Substitutions in a minibinder against a bacterial dCMP deaminase family protein

Target, a bacterial dCMP deaminase family protein: MHSIDAGTAAPSKRLVPRRPEWDEYFMSFAKLAGRRASCLRRQVGAVIVKDNMVLTTGYNGAPRGLPHAAEVGCLRDRLGIPSGQRHELCRGLHAEQNAIIQAARHGICIEGAVLYCTTHPCVICIKMILNAGLTRVYYLEGYPDDISQQIIRESGFEVTQVADPDAPQPRRGLPILPA

Starting binder, a 66-residue minibinder: QNDDENEWVMDMASIFMELMNPEQREEFLRIAREIAADDGDDGDDDGMSFEEFYRLQREFQRKFFQ

Modelled complex:
Amino acid sequence: MHSIDAGTAAPSKRLVPRRPEWDEYFMSFAKLAGRRASCLRRQVGAVIVKDNMVLTTGYNGAPRGLPHAAEVGCLRDRLGIPSGQRHELCRGLHAEQNAIIQAARHGICIEGAVLYCTTHPCVICIKMILNAGLTRVYYLEGYPDDISQQIIRESGFEVTQVADPDAPQPRRGLPILPA
Amino acid sequence: QNDDENEWVMDMASIFMELMNPEQREEFLRIAREIAADDGDDGDDDGMSFEEFYRLQREFQRKFFQ
């Protein structure tokens, strides 16, 4: 066991708030977007960013004009399908799908943009992301399936897991300030 | 449901404001009102277009994220 050498007499000093890293900031944004999801099993959020500008957001949910799963029950639950399987039977669209569709619907160019998603995209979403012209995905949690891994390797597309911005972290000192 | 331009923009703006402290939130809203007035129309619509939202983001970031 490593000995804890914390300063027993020194109180925790409140530091000048540091500027968040852009990845931390935009993943926080994606998490908040996901809280709007109506899926009974999980809430996923996504945000598309270019030049440090949020262009679109998405969260998983029923297609326009259809009842949400909270109202009618998830088809996978009615068929007894375990969590994480048969995603094609879920009536809701994925967060990253909805973020891309928002851009398409409103004429917003996302070529060269970056996607932040609270979970690793599935194989269907990876293909859409590639064809949408996105250059990178950051994800918070989740696990790629084998087919997604293969496509990512073959394309050279960058997919990076980032730390949970809300997780406790050790302090490292004063924030960096301009000279 | 989030398909209307205004609904999507207001949803995004709401998320931004949840990440802000009260001072930042007030300034974000002040810039938003200035942009709405600057479009040369006293429109009855409280909504914001994507173009106005991107301008809002840029002006806010210039002040707080330099």

The site combined a hydrophobic helical face of the target (Tyr25, Phe29, Leu32), a strand running through Met53 to Thr57, and a patch formed by Gln102, His106 and Ile108. The binder's first helix lay against the helical face and reached Arg36 and Gln102, while its third helix met the strand and the patch. All structures and outcomes here came from computational prediction, not from experiment.

The first variant, p.Gln57Lys, replaced a third-helix glutamine that packed against target Met53 and Val54 and hydrogen-bonded to the Val54 backbone. Predicted binding was greatly reduced. The binder could no longer be placed with confidence, perhaps because lysine cannot reproduce an amide's pairing with a strand edge.

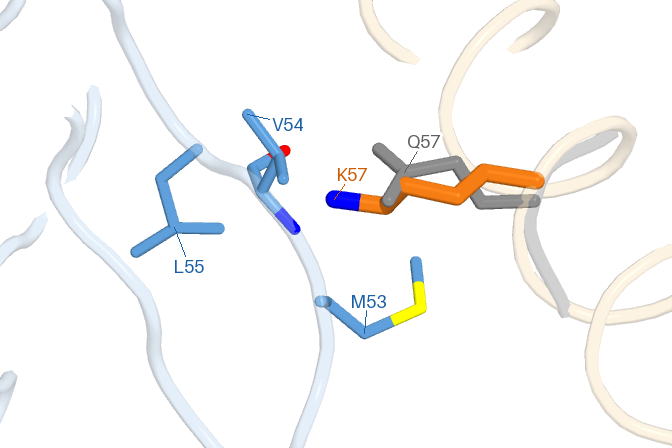
The p.Gln57Lys variant laid onto the starting pose near target Met53, Val54 and Leu55, with the old side chain gray, the new one orange and target residues blue. Each close-up shows one of several predicted models, with close polar atoms joined by dashes; a bond that most other predictions lack is treated as absent in the text.

In the same helix, p.Phe50Tyr added a hydroxyl to a ring resting on target Gln102, His106 and Ile108. Predicted binding improved, and this became the working design. Tyrosine kept those contacts and hydrogen-bonded to Gln102, while binder Trp8 reached target His106 and binder Arg58 reached target Met53. The gain may have come from this broader adjustment as much as from the new bond.

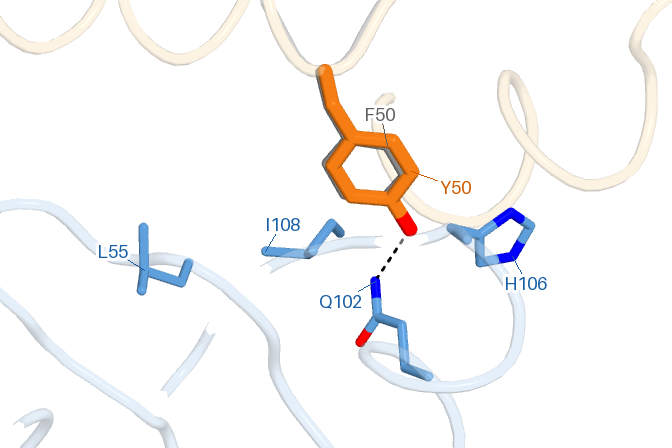
The p.Phe50Tyr substitution beside target Gln102, His106 and Ile108.

The substitution p.Glu5Asp shortened a first-helix side chain that only grazed target His106. It was predicted to be harmful. Aspartate packed and hydrogen-bonded with His106, but binder Leu19 lost target Ser28 and binder Phe65 lost target Tyr25, so the local gain may have cost packing farther away.

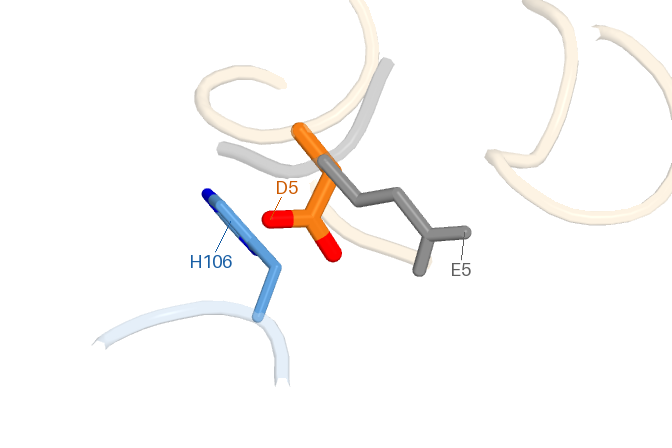
The p.Glu5Asp substitution beside target His106.

Next, p.Trp8Thr removed a large first-helix ring that contacted target Arg64, Gln102 and His106. Predicted binding was essentially unchanged. Threonine touched only Gln102, suggesting that the tryptophan's extra reach contributed little.

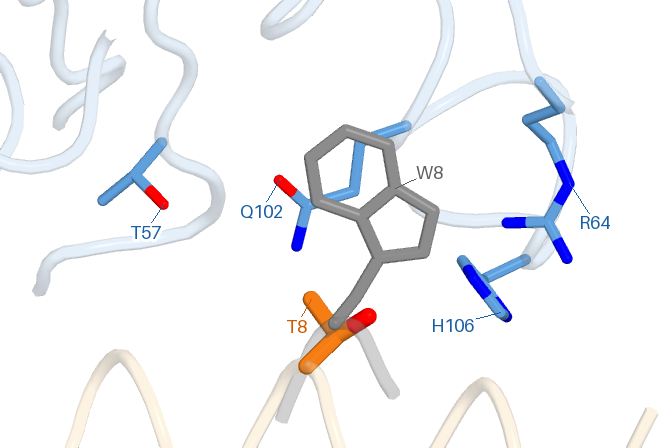
The p.Trp8Thr substitution near target Arg64, Gln102 and His106.

With p.Tyr54Lys, the third helix gave up a tyrosine that packed on target Met53 and Leu55 and hydrogen-bonded to the Leu55 backbone. Predicted binding was weaker. Lysine scarcely reached Met53, and binder Tyr50 left target Gln102 to take over the Leu55 contacts. A flexible, charged chain was probably a poor cover for the methionine.

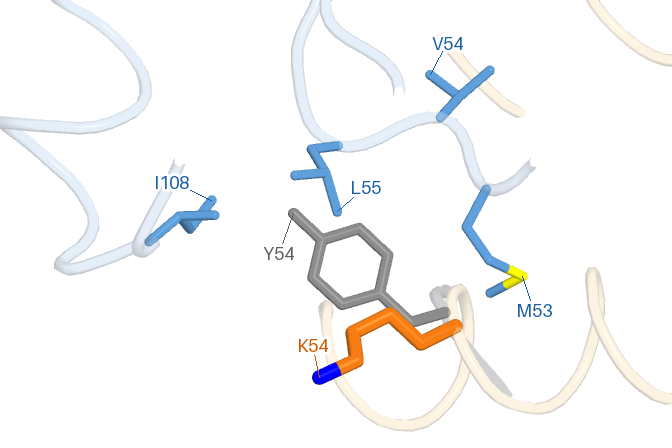
The p.Tyr54Lys substitution near target Met53 and Leu55.

The variant p.Leu19Phe enlarged a first-helix residue nestled among target Tyr25, Ser28, Phe29 and Leu32. Predicted binding fell sharply. Phenylalanine kept all but Ser28, and binder Tyr50 stopped packing on target Gln102. These small changes did not explain so large a drop, although the rigid ring may have fitted the space badly.

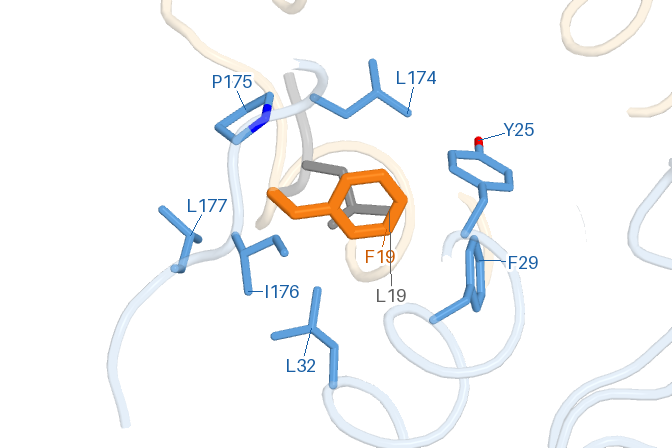
The p.Leu19Phe substitution with target Tyr25, Phe29, Leu32 and Leu174 to Leu177.

One turn earlier, p.Phe16Leu trimmed a side chain lying on target Tyr25, Phe29 and Val54. This was predicted to be harmless. Leucine lost Val54, but binder Met12 picked up both that residue and Phe29, apparently making up the difference.

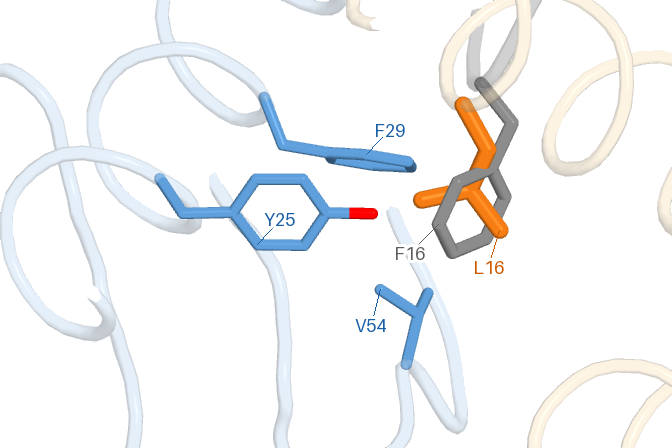
The p.Phe16Leu substitution beside target Tyr25, Phe29 and Val54.

The substitution p.Gln57Thr put a short polar residue in place of the glutamine that lay along target Met53 and bonded to the Val54 backbone. Predicted binding was much weaker, and the modelled placement was again unreliable. Threonine was probably too short to reach the strand, so, taken with lysine, it suggested that both length and the amide mattered.

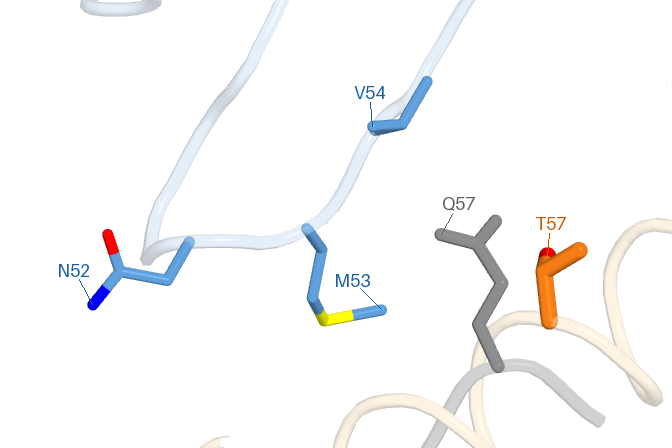
The p.Gln57Thr substitution near target Asn52, Met53 and Val54.

In the first helix, p.Glu18Ile replaced a glutamate that formed a salt bridge with target Arg36. Predicted binding was reduced. Isoleucine packed on target Leu32, but the bridge disappeared, and binder Ser14 and Ile15 also lost hold of Arg36. One hydrophobic contact seemingly could not repay that wider loss around the arginine.

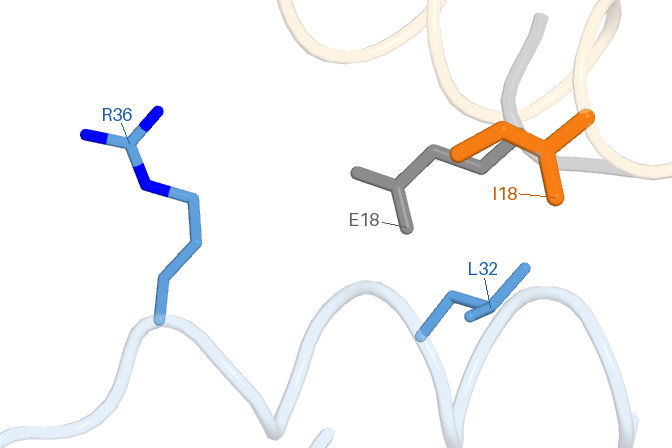
The p.Glu18Ile substitution beside target Leu32 and Arg36.

The variant p.Trp8Tyr exchanged the ring touching target Arg64, Gln102 and His106 for a phenol. The change was predicted to be harmful. Tyrosine packed on target Thr56 and Gln102 and hydrogen-bonded to the Thr57 backbone, while binder Tyr50 lost both its bond and its packing with Gln102. The new ring may have disturbed its neighbor's fit.

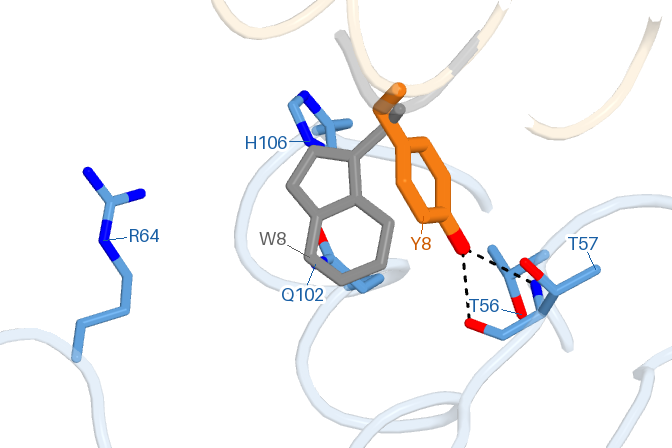
The p.Trp8Tyr substitution near target Thr56, Thr57 and Gln102.

With p.Tyr54Leu, an aliphatic residue replaced the tyrosine that covered target Met53 and bonded to the Leu55 backbone. Predicted binding stayed about level. Leucine still packed on Met53, and binder Tyr50 again moved from target Gln102 to Leu55. Lysine had caused a similar move, so the retained Met53 packing probably made the difference.

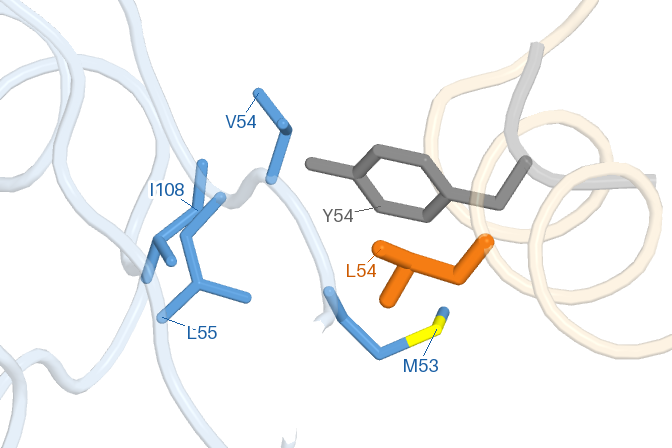
The p.Tyr54Leu substitution near target Met53 and Leu55.

The substitution p.Glu18Tyr placed an aromatic ring where glutamate had paired with target Arg36. Predicted binding was about the same. Tyrosine packed on target Leu32 and the binder shifted, with its Gln1 bonding to the backbone of target Thr57 and Tyr59. Those gains may have offset the lost salt bridge and other lost contacts.

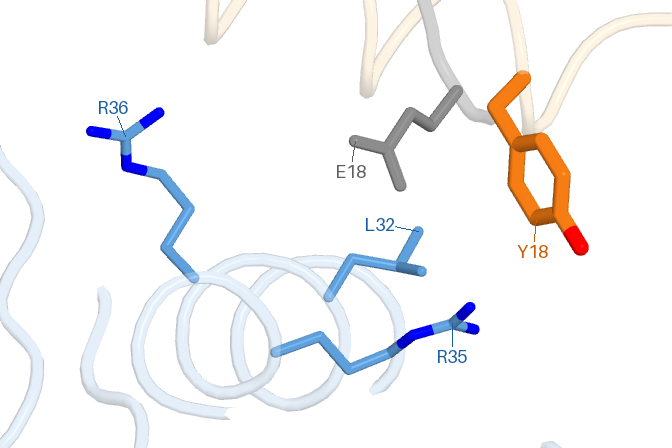
The p.Glu18Tyr substitution near target Leu32, Arg35 and Arg36.

Then p.Tyr50Val shrank the residue that bonded to target Gln102 and also packed on His106 and Ile108. It was predicted to be harmless. Valine kept only Ile108, while binder Gln1 gained contacts with target Tyr59 and Asn98, possibly compensating. Neither the ring nor its hydrogen bond appeared essential.

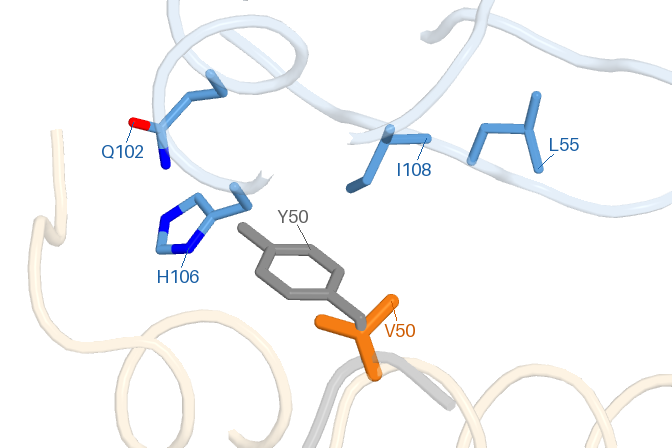
The p.Tyr50Val substitution near target Gln102, His106 and Ile108.

In p.Glu18Val, a small branched residue replaced the salt-bridge partner of target Arg36. Predicted binding weakened. Like isoleucine, valine packed on target Leu32 while binder Ser14 and Ile15 lost Arg36. Both residues branch at the beta carbon, which helices tend to disfavor, and this may also have set them apart from tyrosine.

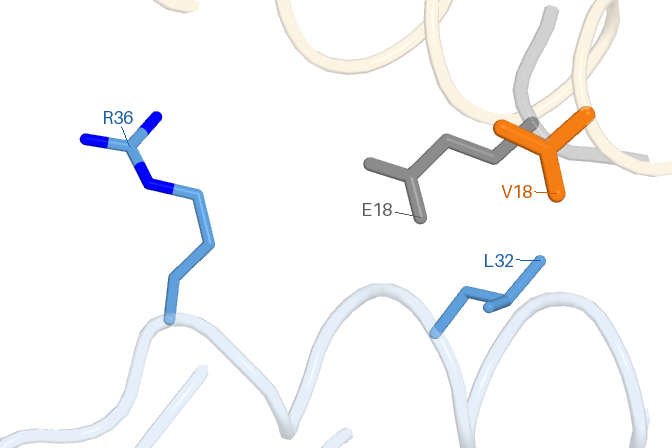
The p.Glu18Val substitution beside target Leu32 and Arg36.

The variant p.Tyr50His put a smaller, more polar ring at the position touching target Gln102, His106 and Ile108. Predicted binding was reduced. Histidine kept His106 and Ile108 but lost Gln102. Valine had lost Gln102 without penalty, so a likelier cause was histidine's polarity beside the hydrophobic Ile108.

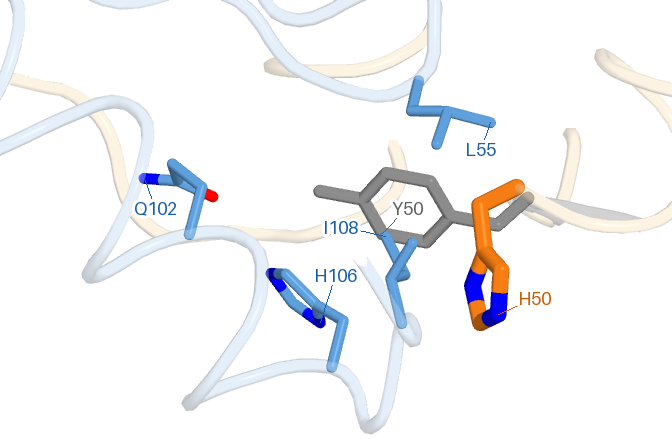
The p.Tyr50His substitution near target Gln102, His106 and Ile108.

The substitution p.Trp8His replaced the indole lying against target Arg64, Gln102 and His106 with an imidazole. It was predicted to be helpful and was carried into the working design alongside Tyr50. Histidine packed on target Thr56 and Gln102 and hydrogen-bonded to both the backbone and the side chain of Thr57. Tyrosine had made only the backbone bond and threonine neither, so a compact ring able to make both probably suited this polar spot.

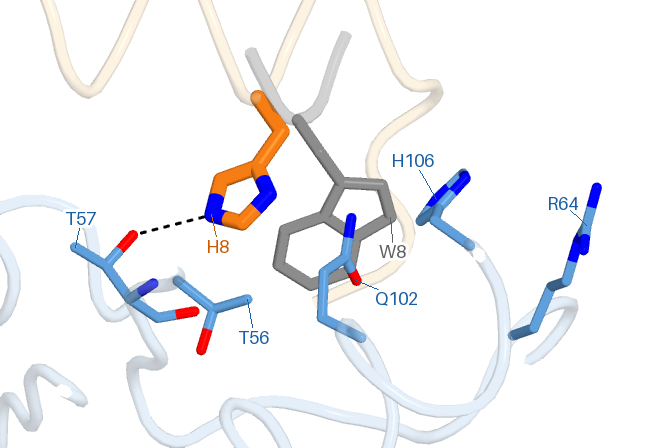
The p.Trp8His substitution near target Thr56, Thr57 and Gln102.

On that background, p.Tyr54His altered the residue that packed on target Met53 and Leu55 and bonded to the Leu55 backbone. Predicted binding was weaker. Histidine kept the Leu55 contacts and reached Ile108 but left Met53, and binder His8 lost target Thr56. As with lysine and leucine, the outcome seemed to follow Met53 packing more than the backbone bond.

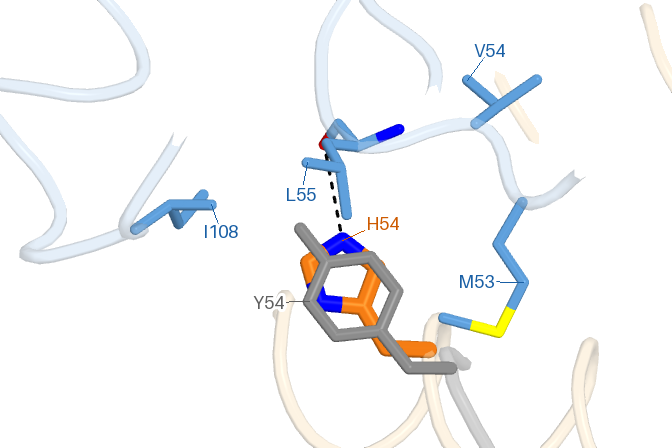
The p.Tyr54His substitution near target Met53, Leu55 and Ile108.

The best design overall was p.Trp8His + p.Phe50Tyr, with a confidently modelled interface and far stronger predicted binding than the start.

Final binder: QNDDENEHVMDMASIFMELMNPEQREEFLRIAREIAADDGDDGDDDGMSYEEFYRLQREFQRKFFQ

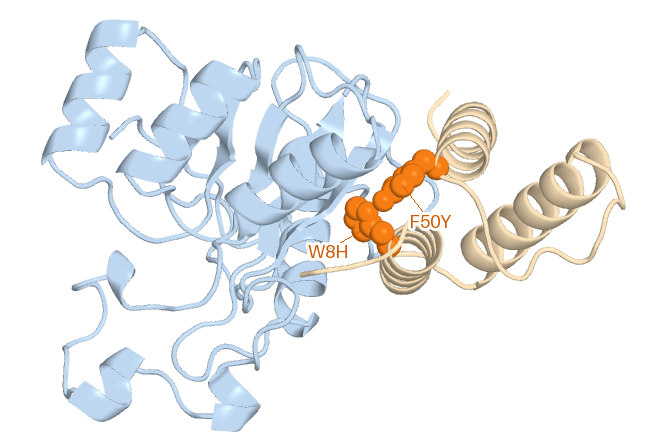
The final complex, with the target pale blue, the binder pale orange and the side chains of p.Trp8His + p.Phe50Tyr as orange spheres.

Along the target's strand, the predictions favored glutamine at binder position 57 for the Val54 backbone, tyrosine or leucine at 54 to cover Met53, and histidine at 8 to bond with Thr57. On the target's helical face, they favored leucine at binder position 19 and accepted phenylalanine or leucine at 16, beside the untested Met12 and Ile15. Binder position 50 did best with tyrosine or valine against target Ile108. Glutamate suited binder position 18, pairing with target Arg36 or, in the final model, Arg35, although tyrosine was tolerated with a shifted pose.

The predictions weighed most heavily against replacing binder Gln57 with lysine or threonine, or Leu19 with phenylalanine. They also disfavored lysine or histidine at 54, histidine at 50, isoleucine or valine at 18, tyrosine at 8 and aspartate at 5. The last two each gained a hydrogen bond yet weakened predicted binding, so a new bond was worth having only when the rest of the interface held up.